# Side-chain swaps in a nanobody against a bacterial DNA polymerase beta domain-containing protein

The target is a bacterial DNA polymerase beta domain-containing protein, and the sequence here may be just one domain of it. The site combines a helical face, a loop and a strand, mixing hydrophobic and charged side chains. The binder is a 113-residue nanobody (VHH).

Target sequence: MATVGIQEQIKEICKKIVNKFHPEKIILFGSYAYGEPNQYSDVDLFVVMPFKGSSLSQVAKIITRTKPDFALDLIVCTPEQLKEKLAIHDRFIQTIVQKGKIAYEAKHD

Starting nanobody: DVQLQASGGGSVQAGGSLRLSCVASQNVRNLLELGWYRQVPGSQRERVALIIGDVEDYAGSVEGRFTISRDNAKNSIYLQMNNLKPEDSAVYYCRARQYRAYWGQGTQVTVSS

Co-folded model of the target and the binder:
Amino acid sequence: MATVGIQEQIKEICKKIVNKFHPEKIILFGSYAYGEPNQYSDVDLFVVMPFKGSSLSQVAKIITRTKPDFALDLIVCTPEQLKEKLAIHDRFIQTIVQKGKIAYEAKHD
Amino acid sequence: DVQLQASGGGSVQAGGSLRLSCVASQNVRNLLELGWYRQVPGSQRERVALIIGDVEDYAGSVEGRFTISRDNAKNSIYLQMNNLKPEDSAVYYCRARQYRAYWGQGTQVTVSS
């Protein structure tokens, strides 16, 4: 009875990311958003937030500070990088934005 | 498109050591994340150790006992497991990710008390 399901784990990791990193947006994508997940499916999250350095370094910071217990496929972009990728019609990013489920969105002025 | 073959599992007494290997069909230098996960029946796969760029990350339960490494020349990822405990018994899976994740078939580790 104490087993935490994958949906609750997704909610918890999103809360940890929000609390520690204050992203602008988190989008759930892949099989848990618009596919048919199974016991082998990874959780796919797209995080939009400001950061310096490479996206890979930022992914490492998030993983090491939130320590998800499950397999998490994390992609991070700055708001500027997202704008650039959409302007060049990056199909992978377009699919995430168009079909993904918003798990968190910060309020703007 | 990436195929992963894990090996090196087996049976060992508590306190013993094992070294797991995972050979990738493509250049591991081009993969964003490399790692090991483990699974016991009835549970989902849990994180053991990751390499993300130049950063290594370990689950708290294995920190100080397990070491992940890679050999780019051999397209291989390793997990050195020392001071093994019965609770380390599981099927161990290697994983590599670029856009999507690729999983190995797993190798059984059994630690007897």

Every structure and binding outcome here is computed, not measured. Residues are numbered sequentially along each chain, not by an antibody scheme.

At the start, the nanobody's CDR1 and CDR2 loops meet the target helix running through Leu56 to Thr64. Its framework lies along the target's Lys67 to Ala71 loop, and CDR3 reaches the acidic Asp42 and Asp73. Each design is compared with its parent, the best design up to that point.

## Design 1: I52V

What does a shorter side chain in CDR2 do?

Prediction: The swap is predicted to be tolerated. The binder's Ile52 rests against the target's Leu56, Ala60 and Ile63. Valine keeps Ala60 and Ile63 and exchanges Leu56 for Thr64. Other contacts shift both ways: binder Leu32 gains target Val59, while binder Val55 loses Ala60. Either branched hydrophobic residue seems to suit this helix. The parent stays.

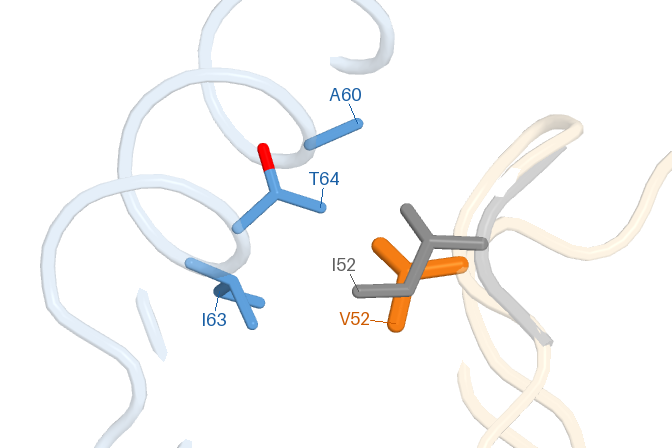
I52V by target Ala60, Ile63 and Thr64, with the old binder laid onto the new pose; close-ups show old side chains in gray, new ones in orange and target residues in blue. Each close-up shows one of several predicted models, with close polar atoms joined by dashes; a bond that most other predictions lack is treated as absent in the text.

## Design 2: R95K and A101V

How do lysine and valine fare together in CDR3?

Prediction: Computed binding goes down sharply. In the parent, Arg95 forms salt bridges with the target's Asp42 and Asp73, which the binder's Ala101 only grazes. Lysine keeps the charge, while valine adds bulk beside these acids. The complex cannot be modelled reliably, and the pair is dropped.

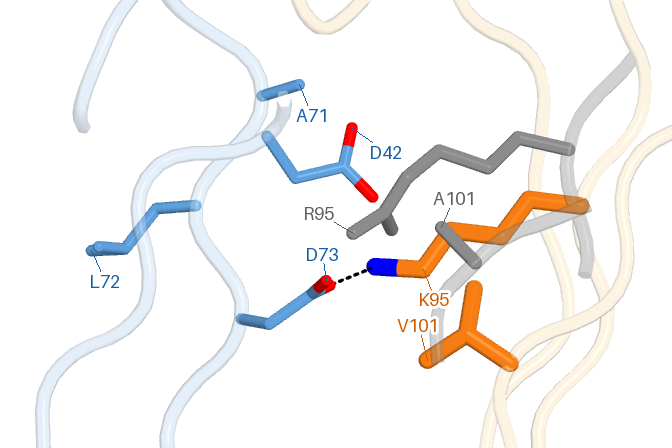
R95K and A101V with target Asp42, Ala71, Leu72 and Asp73.

## Design 3: E33R and I52R

What if CDR1 and CDR2 each take an arginine?

Prediction: The pair is predicted to be severely damaging. The binder's Glu33 brushes the target's Val59, Leu72 and Leu74, and Ile52 lies on the hydrophobic helix face. Long, charged side chains probably fit these surroundings poorly, though no dependable pose emerges to show it. Neither swap is kept.

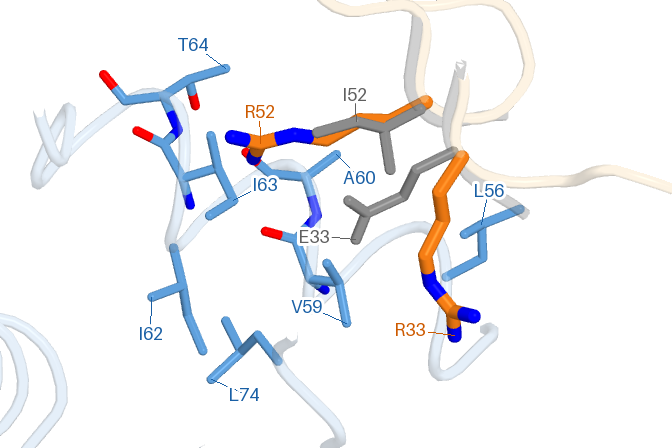
I52R and E33R, laid onto the parent's pose, near target Leu56, Val59, Ala60, Ile63 and Leu74.

## Design 4: R95K

What does lysine at position 95 do by itself?

Prediction: Predicted affinity is essentially unchanged. Lys95 keeps the salt bridge to the target's Asp73 but not to Asp42. Elsewhere, binder Gln39 gains contact with target Gln39 and Tyr40, while binder Glu33 comes near the like-charged Asp73. A positive charge at 95 appears sufficient, which points to A101V, alone or combined with lysine, as the trouble in design 2. The parent stays.

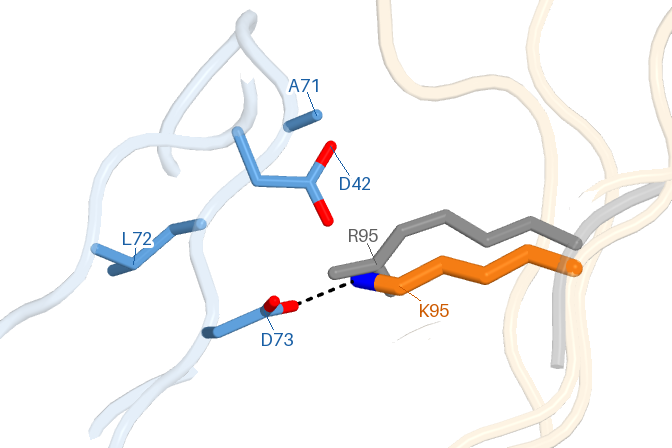
R95K with target Asp42, Ala71, Leu72 and Asp73.

## Design 5: D57Y and R95L

What follows when two charged residues become neutral?

Prediction: Predicted affinity is far lower. The parent's Asp57, in CDR2, touches the target's Thr64 and pairs with Lys67, while Arg95 pairs with the target's aspartates. Tyrosine and leucine cannot form those salt bridges, a plausible cause, though the binder's placement is uncertain. Both swaps are discarded.

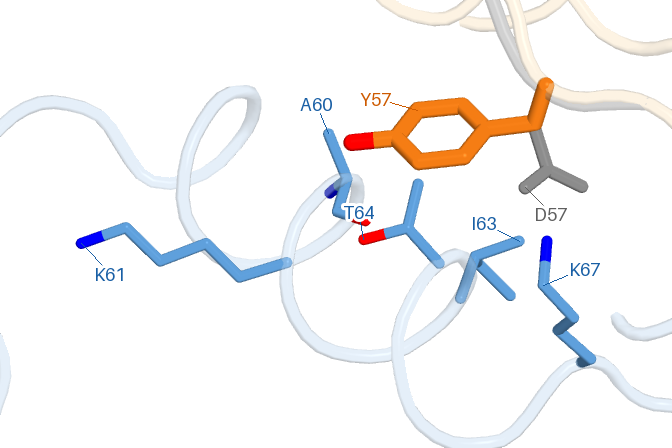
D57Y, laid onto the parent's pose, near target Ala60, Ile63, Thr64 and Lys67.

## Design 6: I52F and D57S

How does CDR2 respond to one larger and one smaller residue?

Prediction: These swaps are predicted to be harmful. Phenylalanine may crowd the target helix where Ile52 fits, and serine gives up the charge that pairs Asp57 with the target's Lys67. The pose is too uncertain to apportion the loss, and the parent stays.

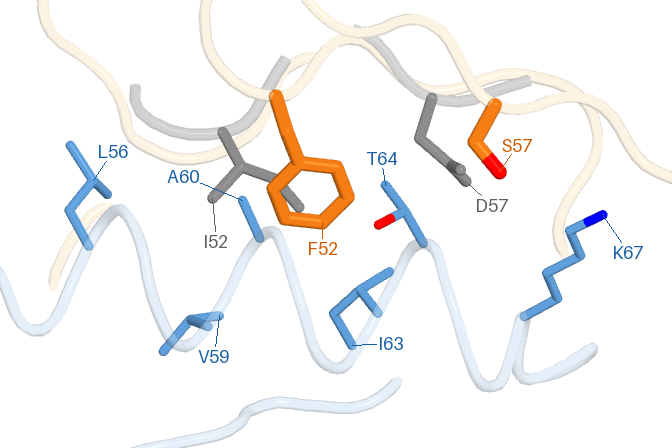
I52F and D57S with target Leu56, Val59, Ala60, Ile63, Thr64 and Lys67.

## Design 7: G53K and R97Q

What comes of lysine in CDR2 and glutamine in CDR3?

Prediction: Computed binding goes down steeply, with no reliable pose. The binder's Gly53 skims the target's Leu56, where lysine adds bulk and charge. Binder Arg97 lies against the target's Asp73, forms a salt bridge with it and hydrogen-bonds to the Leu74 backbone. Glutamine is shorter and neutral. Either swap could be responsible, and neither is kept.

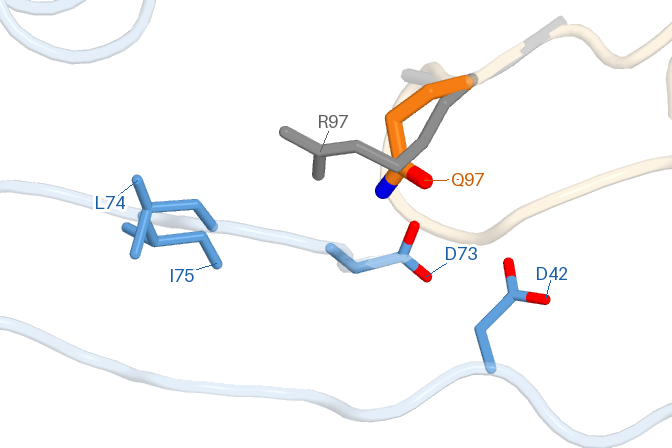
R97Q, laid onto the parent's pose, near target Asp42, Asp73, Leu74 and Ile75.

## Design 8: L32Y and I52V

What happens when a CDR1 tyrosine joins valine at 52?

Prediction: The combination is predicted to be harmless, with no clear gain. Like leucine, the binder's Tyr32 rests on the target's Leu56, and Val52 holds Ala60 and Ile63 but loses Leu56. Binder Arg47 gains a salt bridge to target Asp69, and Arg95 a hydrogen bond to the target's Leu72 backbone. The gains and losses may offset each other. The parent stays.

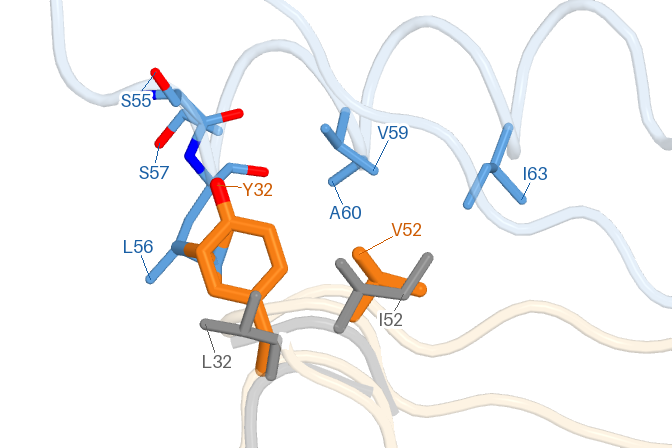
I52V and L32Y with target Leu56, Val59, Ala60 and Ile63.

## Design 9: R95F and A101T

How do phenylalanine and threonine fare in CDR3?

Prediction: The swaps are predicted to be very damaging. Phenylalanine cannot replace Arg95's salt bridges to the target's Asp42 and Asp73, and threonine adds a branched side chain beside the same acids. Both are possible causes, since no trustworthy pose is found. The pair is set aside.

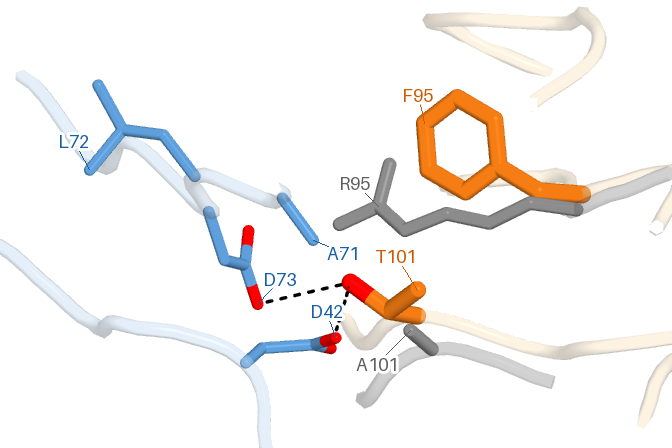
R95F and A101T with target Asp42, Ala71, Leu72 and Asp73.

## Design 10: L32Q and R97F

What do glutamine in CDR1 and phenylalanine in CDR3 bring?

Prediction: Together they are predicted to be advantageous. Gln32 keeps leucine's contact with the target's Leu56. Phe97 gives up arginine's salt bridge and backbone hydrogen bond, but stays against the target's Asp73 and reaches Ile75. Covering this hydrophobic strand residue may repay the lost polar contacts, although neither swap is tested alone. This design becomes the parent.

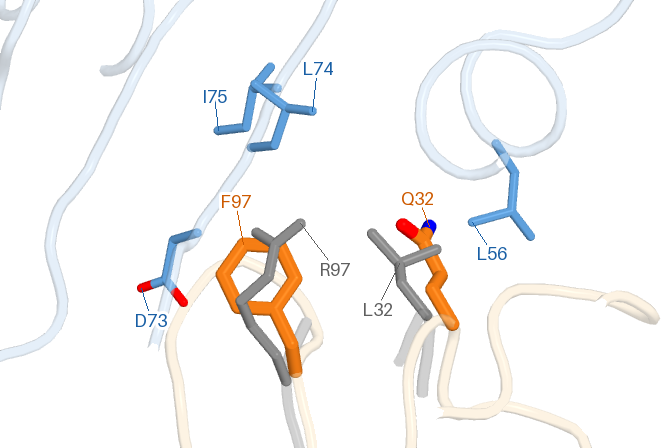
R97F and L32Q with target Leu56, Asp73, Leu74 and Ile75.

## Design 11: Y58S and R95T

What is the effect of small hydroxyl side chains at 58 and 95?

Prediction: Predicted affinity is much lower, and the pose is unresolved. The binder's Tyr58, in CDR2, only brushes the target's Lys67, whereas Arg95 pairs with Asp42 and Asp73. Losing that charge is the likelier cause, but serine might also disturb CDR2. The parent stays.

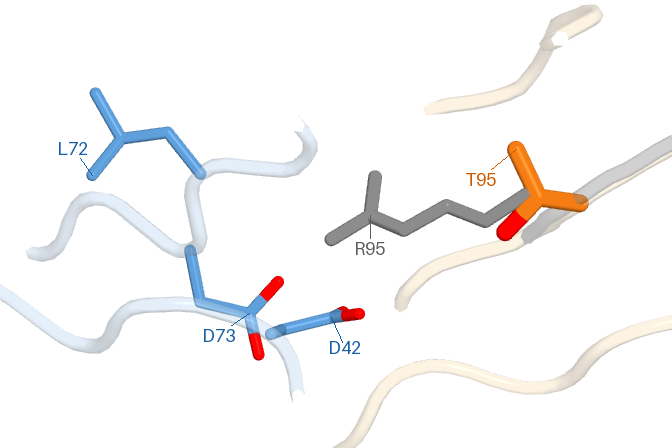
R95T, laid onto the parent's pose, near target Asp42, Leu72 and Asp73.

## Design 12: D57H and F97Y

What if histidine enters CDR2 and tyrosine enters CDR3?

Prediction: A large drop in computed binding follows. Histidine removes the binder's negative charge opposite the target's Lys67. Tyrosine adds a hydroxyl to the ring lying on the target's Asp73 and Ile75. Without a credible pose or separate tests, the effects cannot be untangled. Both swaps are dropped.

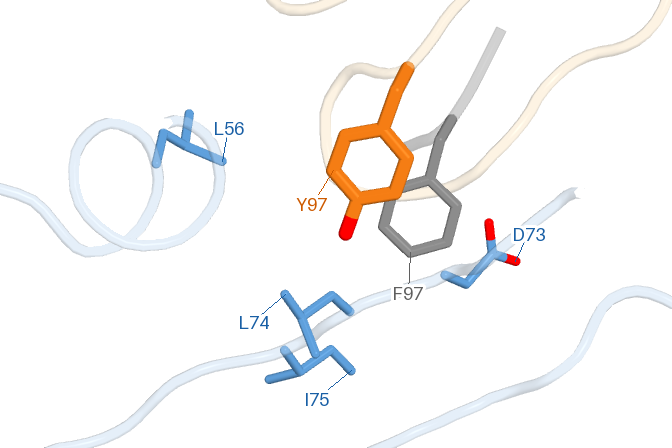
F97Y with target Leu56, Asp73, Leu74 and Ile75.

## Design 13: E56K and Y99R

How does added positive charge in CDR2 and CDR3 play out?

Prediction: Computed binding goes up. Binder position 56 makes no lasting target contact as glutamate or lysine. Tyr99 only grazes the target's Phe92, but Arg99 lies against that ring and forms a salt bridge with Asp90. This plausibly outweighs its approach to the target's like-charged Lys85. Both swaps pass into the new parent.

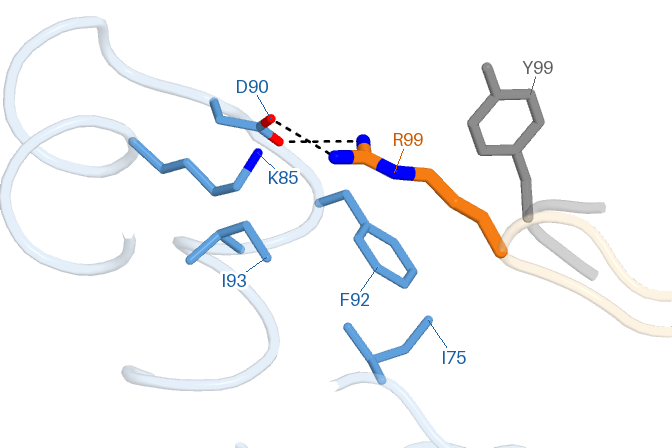
Y99R with target Ile75, Lys85, Asp90, Phe92 and Ile93.

## Design 14: D57S and Y58K

What do these neighboring CDR2 swaps do?

Prediction: Predicted affinity is lower. Ser57 loses aspartate's salt bridge to the target's Lys67 and only skims Ile63 and Thr64. Lys58 finds no steady partner, and binder Ile52 slips off target Leu56. The missing salt bridge is a likely contributor, though the swaps are not separated. The parent stays.

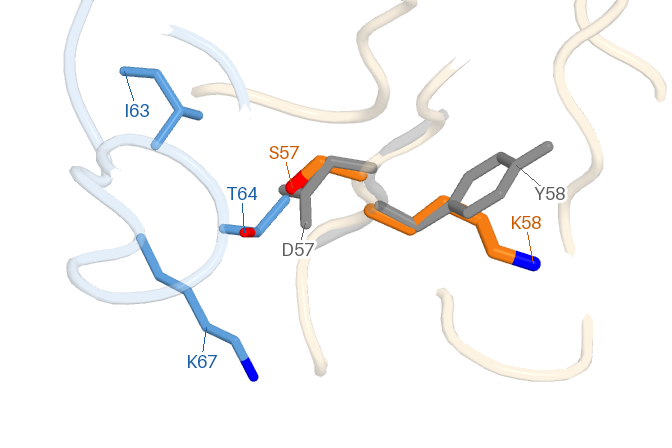
D57S and Y58K with target Ile63, Thr64 and Lys67.

## Design 15: R95Q and R99K

What happens when both CDR3 arginines facing the target are replaced?

Prediction: The pair is predicted to be very harmful, leaving no dependable pose. Glutamine removes the charge facing the target's Asp73. Lysine keeps the charge near Asp90 but lacks arginine's flat end group, which may suit Phe92. Either could matter, and neither is kept.

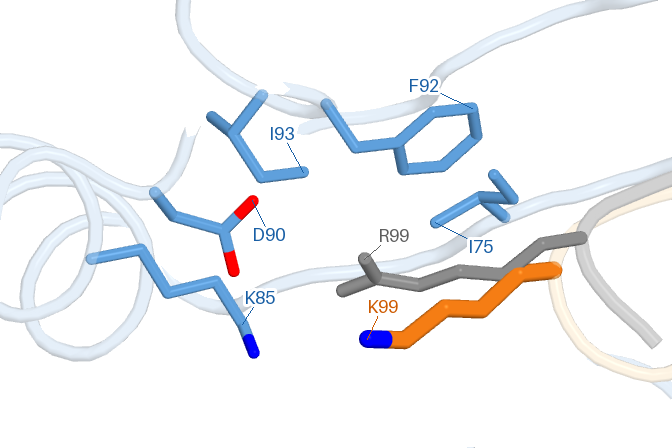
R99K with target Ile75, Lys85, Asp90, Phe92 and Ile93.

## Design 16: R99Y

What does restoring tyrosine at 99 do?

Prediction: Computed binding goes down. Tyr99 loses the salt bridge to the target's Asp90 and keeps only a glancing touch on Phe92. Because the binder's Lys56 remains, this isolates position 99 and supports crediting arginine for the gain in design 13. Arg99 stays.

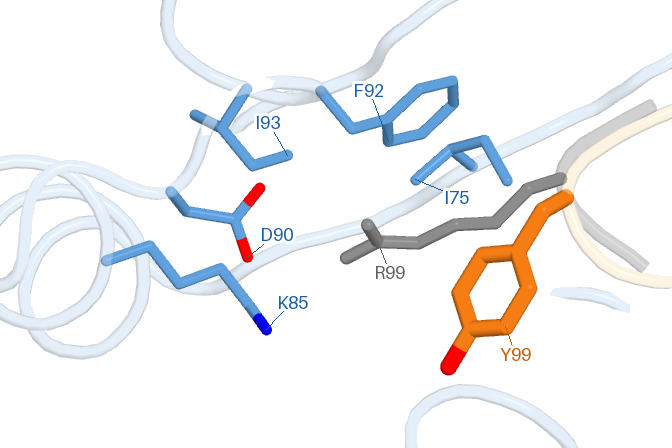
R99Y with target Ile75, Lys85, Asp90, Phe92 and Ile93.

## Design 17: Q32Y

How does tyrosine in CDR1 fare in this parent?

Prediction: The swap is predicted to be helpful. Here Gln32 only brushes the target's Leu56 and Ile75, and Tyr32 only brushes Leu56, so direct contacts do not explain the gain. Binder Arg95 acquires a hydrogen bond to the target's Leu72 backbone, hinting at an indirect effect, although that bond also appears in design 8 with no net benefit. Tyr32 is carried forward.

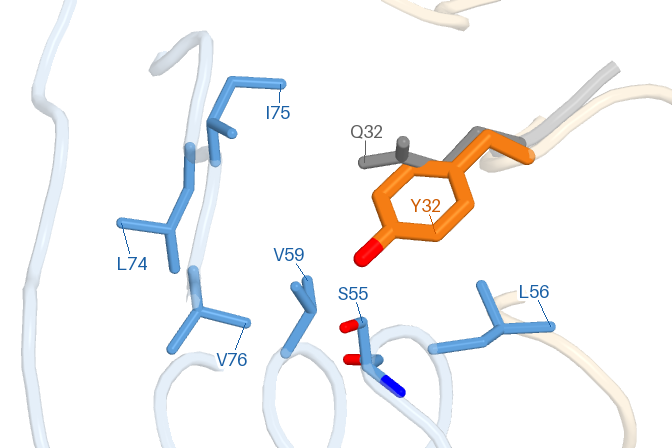
Q32Y with target Leu56, Val59, Leu74 and Ile75.

## Design 18: R95P and R99V

What do proline and valine do in CDR3?

Prediction: Predicted affinity is far lower, and the binder cannot be placed reliably. The parent's Arg95 engages the target's Asp73 and Leu72 backbone, while Arg99 engages Asp90 and Phe92. Neither replacement can form a salt bridge, and proline may also distort the backbone. The parent stays.

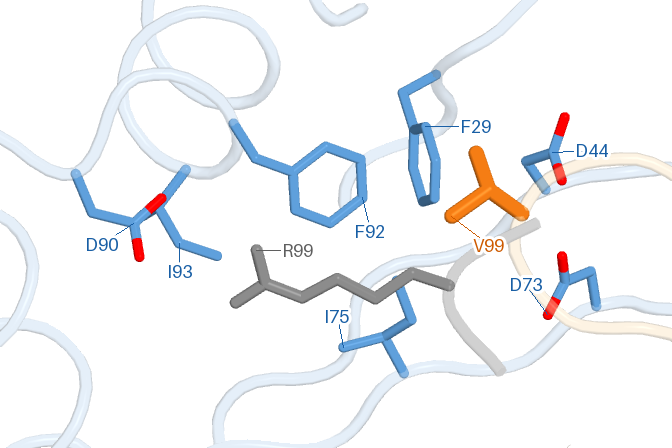
R99V near target Ile75, Asp90, Phe92 and Ile93.

## The resulting nanobody

Design 17 is the best overall, carrying L32Y, E56K, R97F and Y99R relative to the start. Its predicted affinity is far higher, and its interface is modelled with confidence.

Final nanobody: DVQLQASGGGSVQAGGSLRLSCVASQNVRNLYELGWYRQVPGSQRERVALIIGDVKDYAGSVEGRFTISRDNAKNSIYLQMNNLKPEDSAVYYCRAFQRRAYWGQGTQVTVSS

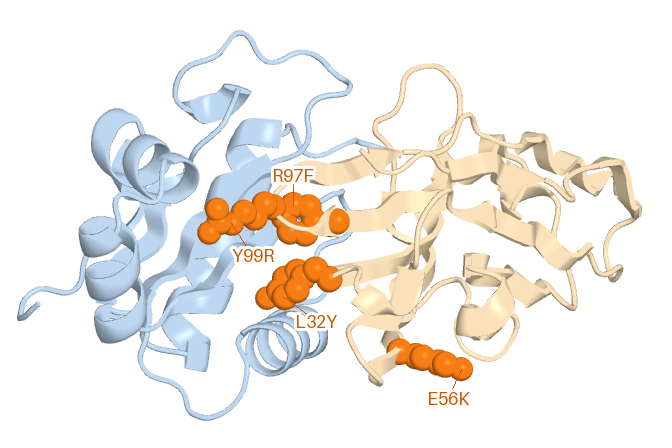
The whole final complex, with the target in pale blue, the binder in pale orange and side chains that differ from the start as orange spheres.

## What this target wants from a binder

The predictions favor a CDR3 that combines positive charge with hydrophobic contact. Binder position 95 suits arginine opposite the target's Asp73, with lysine tolerated. Phe97 covers the target strand from Asp73 to Ile75, and Arg99 pairs with Asp90 while lying against Phe92.

In CDR2, they favor isoleucine or valine at 52 against the target's Ala60 and Ile63, and aspartate at 57 opposite Lys67. In CDR1, tyrosine is favored over glutamine at 32, while CDR2's Lys56 has no demonstrated benefit. The framework contacts are never varied: binder Tyr37 and Trp103 rest on target Ala71, Gln44 hydrogen-bonds to target Gln9, and Arg47 to the target backbone at Pro68 and Asp69.

The predictions discourage neutral residues at 95, losing the acid at 57 or the arginine at 99, bulky or charged residues at 52, and enlarging Ala101. Apart from R99Y, these warnings rest on paired swaps, so they are less certain for any single position.